Designing an antibody against an addiction module antidote protein

The target is an addiction module antidote protein from Pseudomonadota: MSYLPTEQDLTTQKFDVVEFLQTEEEMQFYLAEMLEEGTPDEIIQALNDIARARGIAQLAKDTGLGRESLYKTLSQGSKPRFETILSIIRALGMQLSTVPKQEVRIA

The starting antibody Fv, with heavy (HC) and light (LC) chains each numbered sequentially: VH: QVQLQQWGAGLLKPSETLSLTCAVYGGSLSGYYESWIRQPPGKGLEWIGEIRHSGRTKYNPSLKSRVTMSVDTSKNQFSLKVSSVTAADTAVYFCARQKRGISPFVVWGKGTTVTVSS VL: QSVLTQPPSASGTPGQRVSISCSGSSSNSGLLHVWWYQQLPGTAPKLLIFADNVRPSGVPDRFSGSKSGTSASLAISGLRSEDEADYYCAAKEIITRGTVFGTGTKVTVL

Predicted structure:
């Protein structure tokens, strides 16, 4: 059988992930998934997505951070302080903990 | 465009181990979850489990004791094993992928028919 | 584990509207976005709706989705013979973060 690919890929429209983030539970799920396996840049992007979904003004109020500071801190390529990341996690009703890494299954 | 190609043994006897492999073409495993889904004849879809680029897995609790998935990042492949098969494991098996986060399955393999003799 | 229950079948004549429900097994099972898949005979499922009501590019606008509480619905308006297929809802469970597929609905065009 040939390796030639079959045209099964959906042509996905550009979409904003914010459309998936309508409830606090959805935001918590999204962040947990990104924290588990995401790169630092992906985690920062997830926080940006959540800030946009929740509203920058509301998140600033919940964290006690300035609106301009929050927007700039979560922009692409930024390196937010851990303090800022922790404030956002707590404002979402989450807390950090650690678990041992799962063993990698290699074929 | 990303595509999935799958293969493996199609005819098994009871108690044998089902083994299937899926290769990802035109993309990386990084940033995605790779899953297996099965469909017994005339029945619905059943999610078996998913594996991440890291090798971390999540399995359907009803199958967890018999299922092992693995990933070979150097070959862009991921595999499924189901131990101690019975006639109830007869199904079409699909591999599928979704982007990390909250995305649906958007790319599917064509399916592999696995028959377990009774 | 959550179960997503769908009617086993639905039918209509060409031009009619058909609706398919998708209900969680428990009011306590938190489910995220509902996805809908169409499966034509002998093929892999194809994504039809994601994020409850969003259509991927190329999916006709006669397909629409909605969600209310623990229940979701797919509607097919202007039913056509090519819509005869099996339809599955799916979702992620909040607690386990695993995937659940609905029981499936066979749509017949009379």
């Amino acid at each position: 059988m040939s390796y030639l690919p079959t045209e099964q890929d959906l042509t996905t429209q550009k979409f904003d992930v914010v459309e998936f983030l309508q409830t606090e539970e959805e935001m918590q799920f999204y962040l947990a998934e990104m924290l588990e396996e995401g790169t630092p840049d992906e985690i920062i992007q997830a926080l940006n997505d959540i800030a946009r979904a929740r509203g920058i003004a509301q998140l600033a109020k919940d964290t006690g951070l300035g609106r301009e500071s929050l927007y700039k801190t979560l922009s692409q390529g930024s390196k937010p302080r851990f303090e800022t990341i922790l404030s956002i996690i707590r404002a979402l009703g989450m807390q950090l903990s650690t678990v041992p890494k799962q063993e990698v299954r290699i074929a | 465009q990303v595509q999935l190609q799958q293969w493996g043994a199609g005819l098994l006897k009871p108690s044998e181990t089902l083994s299937l492999t899926c290769a990802v073409y035109g993309g990386s495993l990084s940033g995605y979850y790779e899953s297996w889904i099965r469909q017994p004849p005339g029945k619905g879809l059943e999610w078996i489990g998913e594996i991440r680029h890291s090798g971390r897995t999540k399995y359907n609790p009803s199958l967890k004791s018999r299922v092992t998935m693995s990933v070979d990042t150097s070959k862009n492949q991921f595999s499924l094993k189901v131990s101690s098969v019975t006639a109830a494991d007869t199904a079409v098996y699909f591999c599928a992928r979704q982007k990390r986060g909250i995305s649906p399955f958007v790319v599917w393999g064509k399916g592999t028919t696995v028959t377990v003799s009774s | 584990q959550s179960v997503l229950t769908q009617p086993p079948s639905a039918s209509g004549t060409p031009g009619q509207r058909v609706s398919i429900s998708c209900s969680g097994s428990s009011s306590n099972s938190g489910l995220l976005h509902v996805w809908w898949y169409q499966q034509l005979p002998g093929t892999a499922p194809k994504l039809l709706i994601f994020a409850d009501n969003v259509r991927p590019s190329g999916v006709p606008d006669r397909f629409s989705g909605s969600k209310s509480g623990t229940s979701a619905s797919l509607a097919i308006s202007g039913l056509r013979s090519e819509d005869e297929a099996d339809y599955y809802c799916a979702a992620k469970e909040i607690i386990t973060r695993g995937t659940v597929f609905g029981t499936g609905t066979k749509v017949t065009v009379l």

Every structure and binding effect described here is computed, and nothing is measured.

(1) With tyrosine in place of HC Arg56, valine in place of HC Ile102 and arginine in place of LC Phe50, the mutant ranks worse than the start. Originally, HC Arg56 forms a salt bridge with target Glu36, while the other two touch hydrophobic side chains. The swaps may weaken both kinds of contact, but the model cannot place the mutant reliably.

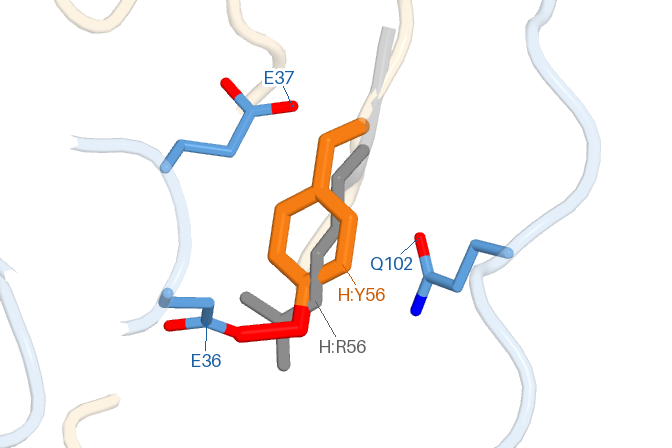
Tyrosine (new, orange) in place of HC Arg56 (old, gray), with target Glu36, Glu37 and Gln102 in blue. In every panel, a dashed line is a polar contact in that particular model; some don't hold up in repeat predictions, and the text doesn't count them.

(2) Tyrosine in place of HC Gly55, phenylalanine in place of HC Ile102 and methionine in place of LC Leu32 leave predicted affinity about level. The tyrosine meets target Val104, the phenylalanine adds target Leu21 and Tyr30, and the methionine keeps leucine's partners. The extra packing brings no evident reward.

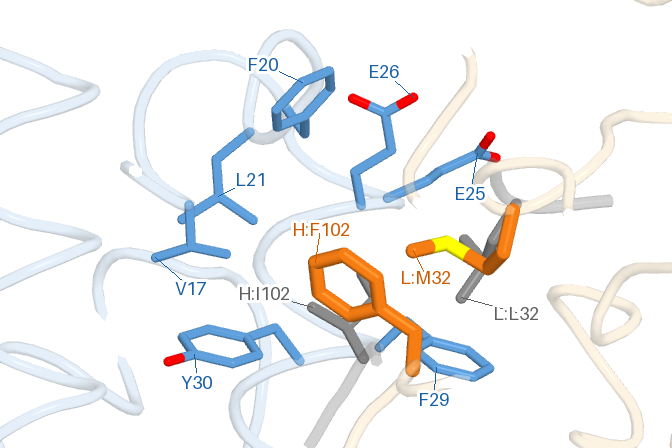
Phenylalanine at HC 102 and methionine at LC 32, with target Val17, Leu21, Glu26, Phe29 and Tyr30.

(3) Arginine in place of HC Tyr33, asparagine in place of HC Lys58 and phenylalanine in place of LC Ile94 make binding less likely, by the model. HC Tyr33 normally hydrogen-bonds to target Glu33, and LC Ile94 rests against target Glu25. Disturbing either could hurt, though the new geometry is uncertain.

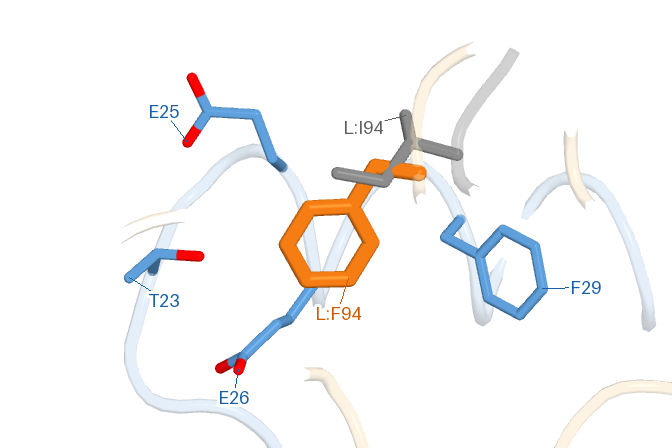
Phenylalanine in place of LC Ile94, with target Glu25, Glu26 and Phe29.

(4) Combining arginine in place of HC Tyr33, glutamine in place of HC Arg52 and tyrosine in place of HC Ser54 is far inferior by the score. The original trio engages target Glu33, Glu36 and Glu37. No dependable structure emerges, but neutral glutamine cannot reproduce arginine's salt bridges to this acidic helix.

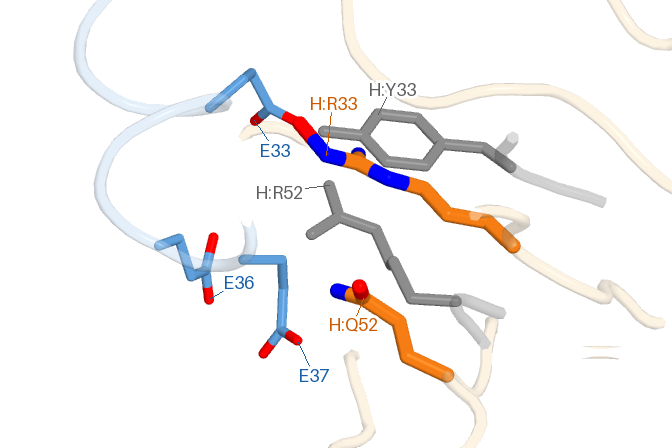
Glutamine at HC 52 and arginine at HC 33, with target Glu33, Glu36 and Glu37.

(5) Glutamate in place of HC Arg52, serine in place of HC Gly55 and tyrosine in place of HC Val107 give much lower predicted affinity. The latter two positions have little or no target contact beforehand. Charge reversal beside the target's glutamates is therefore the likely culprit, although the mutant's placement is unresolved.

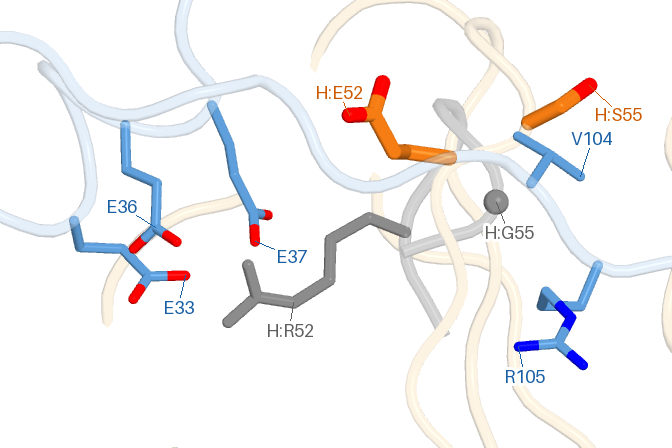
Glutamate at HC 52 and serine at HC 55, with target Glu33, Glu36, Glu37, Val104 and Arg105.

(6) A mutant with lysine in place of both HC Arg52 and LC Arg97, plus methionine in place of HC Gly55, ranks far worse. Both arginines originally pair with target Glu33 and Glu36. Lysine keeps the charge, so arginine's reach and forked tip may matter, but without a reliable structure the methionine remains suspect too.

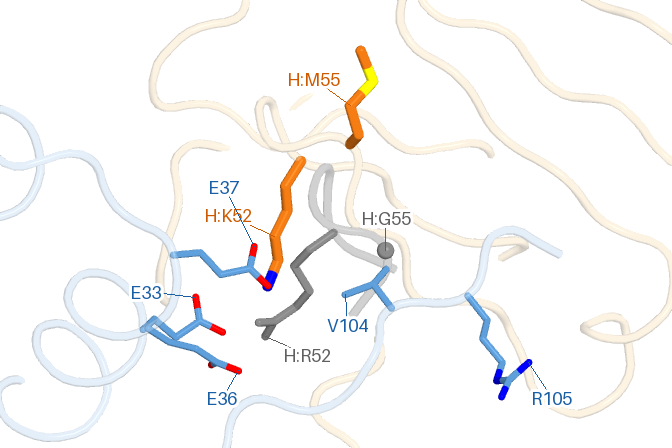
Lysine at HC 52 and methionine at HC 55, with target Glu33, Glu36, Glu37, Val104 and Arg105.

(7) With tyrosine in place of both HC Arg52 and LC Arg97, the model finds binding far less likely. It produces no convincing complex, probably because uncharged rings cannot replace the salt bridges to target Glu33 and Glu36.

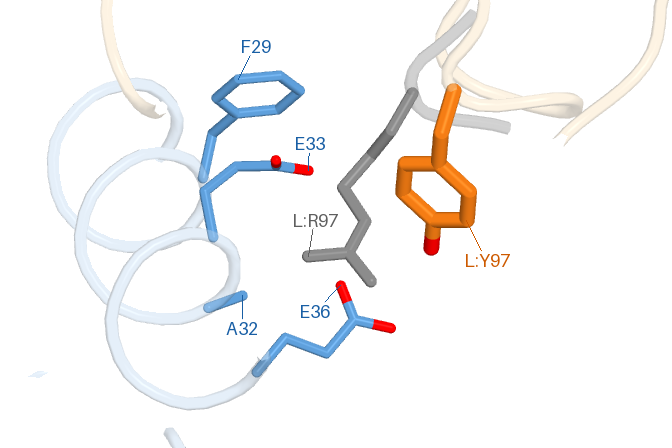
Tyrosine in place of LC Arg97, overlaid on the earlier pose, with target Phe29, Glu33 and Glu36.

(8) Histidine in place of HC Lys58 and lysine in place of LC Glu93 lower predicted affinity, leaving the start as the running best. Both original residues only graze the target and the new arrangement is uncertain, so contacts do not explain the drop.

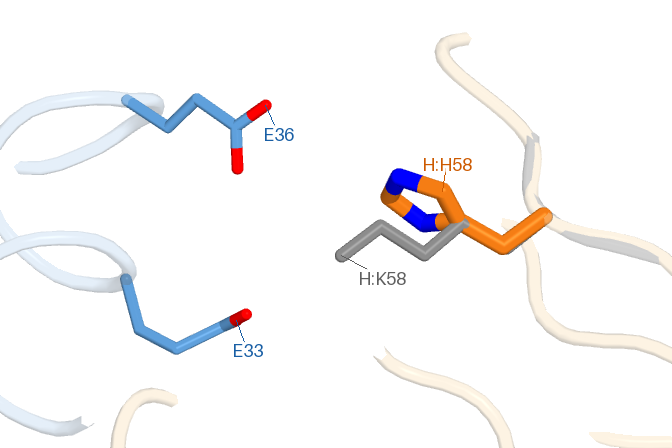
Histidine in place of HC Lys58, overlaid on the earlier pose, with target Glu33 and Glu36.

(9) With glutamate in place of HC Val106, serine in place of LC His33 and asparagine in place of LC Asp52, the mutant ranks better and becomes the running best. Where valine only brushes target Leu10, glutamate hydrogen-bonds to target Thr12. Serine stays against target Phe20 but loses histidine's hydrogen bond, and LC Lys67 gains a salt bridge to target Glu26. Removing aspartate's charge near an acidic target may also help, though no swap is isolated.

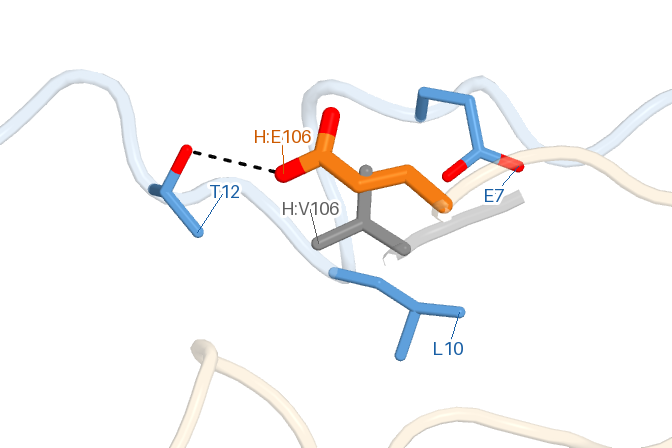
Glutamate in place of HC Val106, with target Glu7, Leu10 and Thr12.

(10) Leucine in place of HC Arg100, valine in place of HC Glu106 and phenylalanine in place of LC Ile94 roughly tie with the running best and are not kept. The antibody shifts, and HC 100 exchanges contacts including a salt bridge to target Glu42 for packing against target Val17 and Tyr30. The hydrogen bond to target Thr12 goes, while the phenylalanine adds target Gln28. Gains and losses may cancel.

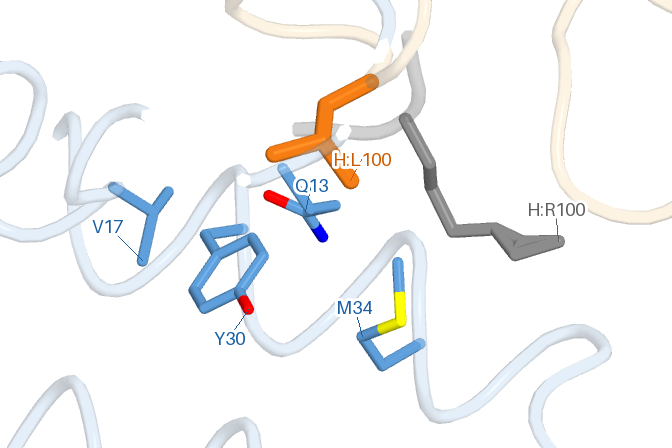
Leucine in place of HC Arg100, with the old binder overlaid on the new pose, near target Val17, Tyr30 and Met34.

(11) Isoleucine in place of HC Arg100 and lysine in place of LC Val54 yield higher predicted affinity, and both carry forward. Isoleucine gives up arginine's polar bonds but retains target Met34, a suitably hydrophobic partner. Lysine lies against target Glu19, whereas valine touches target Phe15. The antibody also shifts, bringing HC Pro104 onto target Phe15 and Phe20, so improved packing and charge matching could both contribute.

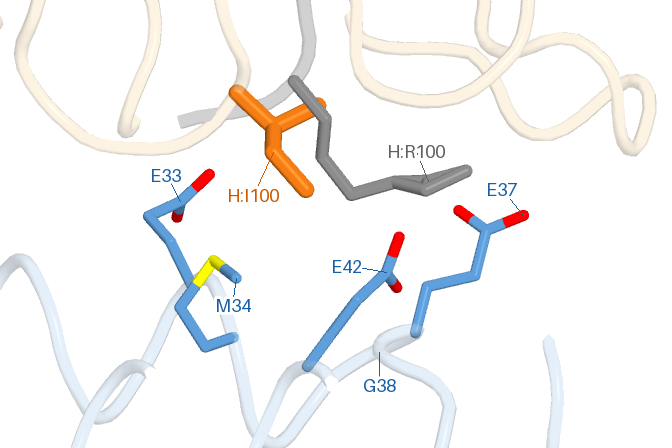
Isoleucine in place of HC Arg100, with target Met34, Glu37, Gly38 and Glu42.

(12) After lysine in place of LC Gly30 and valine in place of LC Ser33, the ranking is essentially unchanged, and the running best stands. Lysine gains a salt bridge to target Glu25, but LC 33 loses its backbone hydrogen bond to target Glu26. Repositioning also breaks salt bridges from HC Arg52, Arg56 and Lys58, perhaps offsetting the gain.

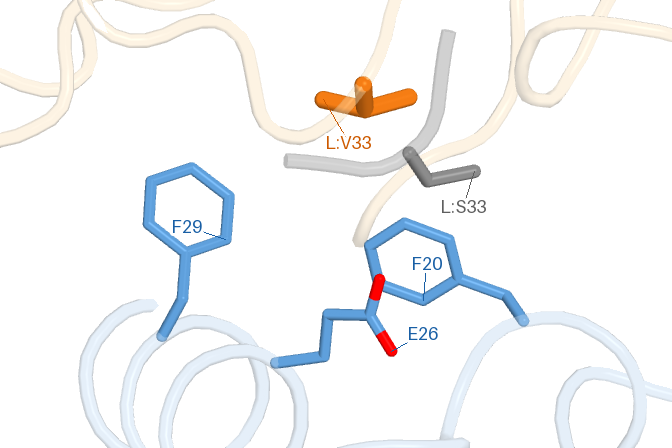
Valine in place of LC Ser33, with target Phe20, Glu26 and Phe29.

(13) Histidine in place of HC Ser54 and asparagine in place of LC Pro56 leave modelled binding about as likely, and neither is retained. HC 54 only skims the target before and after, while LC 56 loosens its contact with target Gln13. Both seem peripheral in this arrangement.

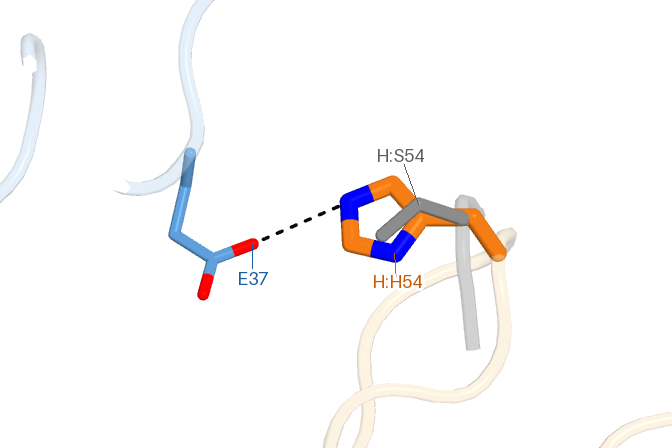
Histidine in place of HC Ser54, with target Glu37.

(14) The mutant with proline in place of HC Lys99, leucine in place of HC Ile102 and aspartate in place of LC Glu93 is superior by the score and becomes the running best. The swapped residues' contacts do not explain why: leucine keeps target Phe20, Glu26 and Phe29, and the others hardly engage. Elsewhere, HC Ser103 gains target Phe20, while HC Arg52 and LC Asn52 hydrogen-bond to the target's Glu33 backbone and Gln22, respectively. Proline may stiffen its loop in a useful shape.

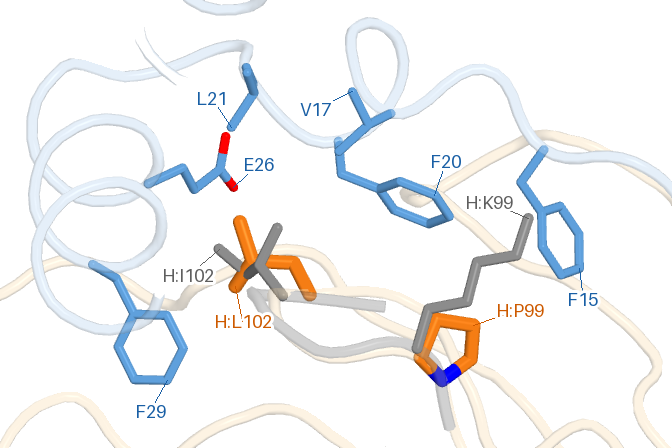
Leucine at HC 102 and proline at HC 99, with target Phe20, Glu26 and Phe29.

(15) Arginine in place of HC Tyr33, threonine in place of HC Ser103 and isoleucine in place of LC Ser29 together rank worse. Arginine turns a hydrogen bond to target Glu33 into a salt bridge, threonine adds target Phe15, and isoleucine finds no lasting partner. However, the antibody moves and loses hydrogen bonds from HC Arg52 and Ser54, which may outweigh the new contacts.

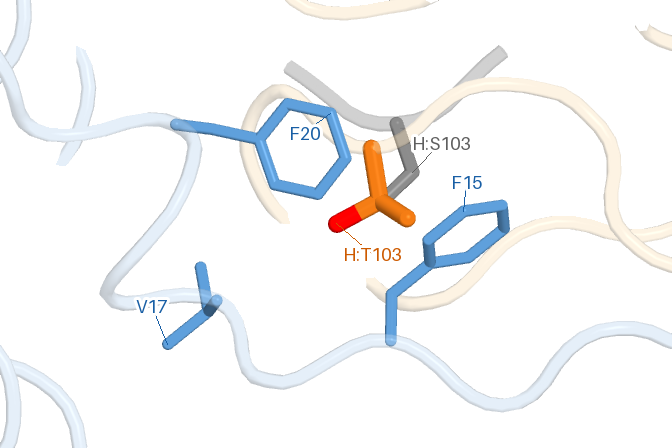
Threonine in place of HC Ser103, with target Phe15, Val17 and Phe20.

(16) With glutamine in place of HC Gly55, methionine in place of HC Lys58 and tyrosine in place of LC Pro56, predicted affinity holds roughly steady and the running best stays. Methionine forfeits salt bridges to target Glu33 and Glu36, and glutamine makes no stable contact. Tyrosine may compensate in the shifted complex, trading target Leu10 for Phe15 and a hydrogen bond to the target's Gln13 backbone.

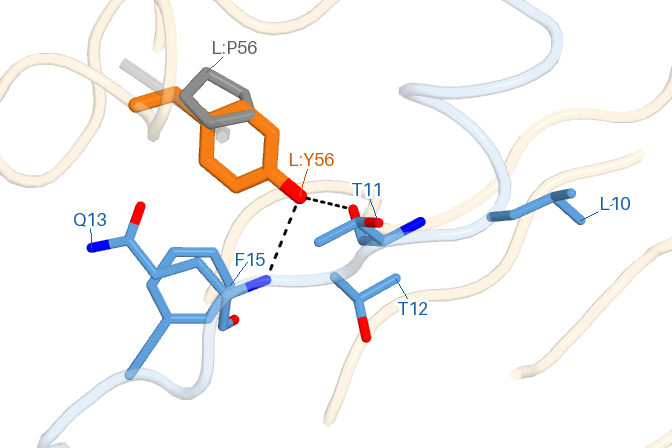
Tyrosine in place of LC Pro56, with target Leu10, Gln13 and Phe15.

(17) Arginine in place of HC Tyr33, isoleucine in place of HC Leu102 and valine in place of LC Lys54 prove far inferior by the score. Arginine pairs with target Glu37 rather than Glu33, isoleucine swaps target Glu26 for Val17 and Tyr30, and valine nearly loses target Glu19. The interface slides, plausibly because arginine redirects the charge network, though the two reversions may contribute.

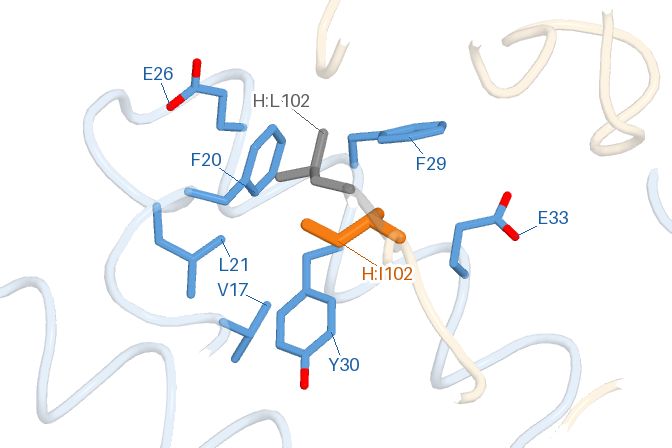
Isoleucine in place of HC Leu102, with target Val17, Phe20, Glu26, Phe29 and Tyr30.

The overall best is mutant 14, which accumulates the swaps of mutants 9, 11 and 14. It ranks far better than the start, with moderate confidence in its predicted interface.

Its sequence: VH: QVQLQQWGAGLLKPSETLSLTCAVYGGSLSGYYESWIRQPPGKGLEWIGEIRHSGRTKYNPSLKSRVTMSVDTSKNQFSLKVSSVTAADTAVYFCARQPIGLSPFEVWGKGTTVTVSS VL: QSVLTQPPSASGTPGQRVSISCSGSSSNSGLLSVWWYQQLPGTAPKLLIFANNKRPSGVPDRFSGSKSGTSASLAISGLRSEDEADYYCAAKDIITRGTVFGTGTKVTVL

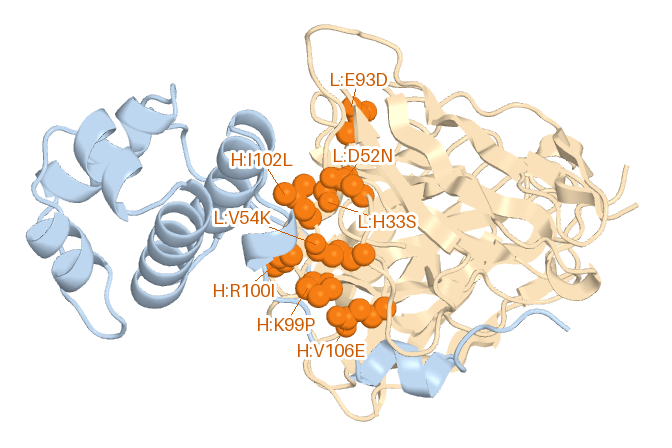
The final complex, with the target pale blue, the binder pale orange and side chains that differ from the start as orange spheres.

The predictions favor a binder that meets target Glu33, Glu36 and Glu37 with well-placed arginines, especially HC Arg52 and LC Arg97, supported by HC Arg56 and a hydrogen-bonding HC Tyr33. They also favor nonpolar cover for target Phe15, Phe20, Phe29 and Met34, supplied by HC Ile100, Leu102 and Pro104 and by LC Leu32 and Phe50. Around that core, LC Asn52, Lys54 and Lys67 suit target Gln22, Glu19 and Glu26, respectively.

The model disfavors every mutant that replaces HC Arg52 or LC Arg97, even with lysine, and every one with arginine at HC 33, although none of these swaps is tested alone. Extra positive charge or aromatic bulk does not reliably raise predicted affinity, and a new contact appears worth little when it displaces those already on the acidic helix.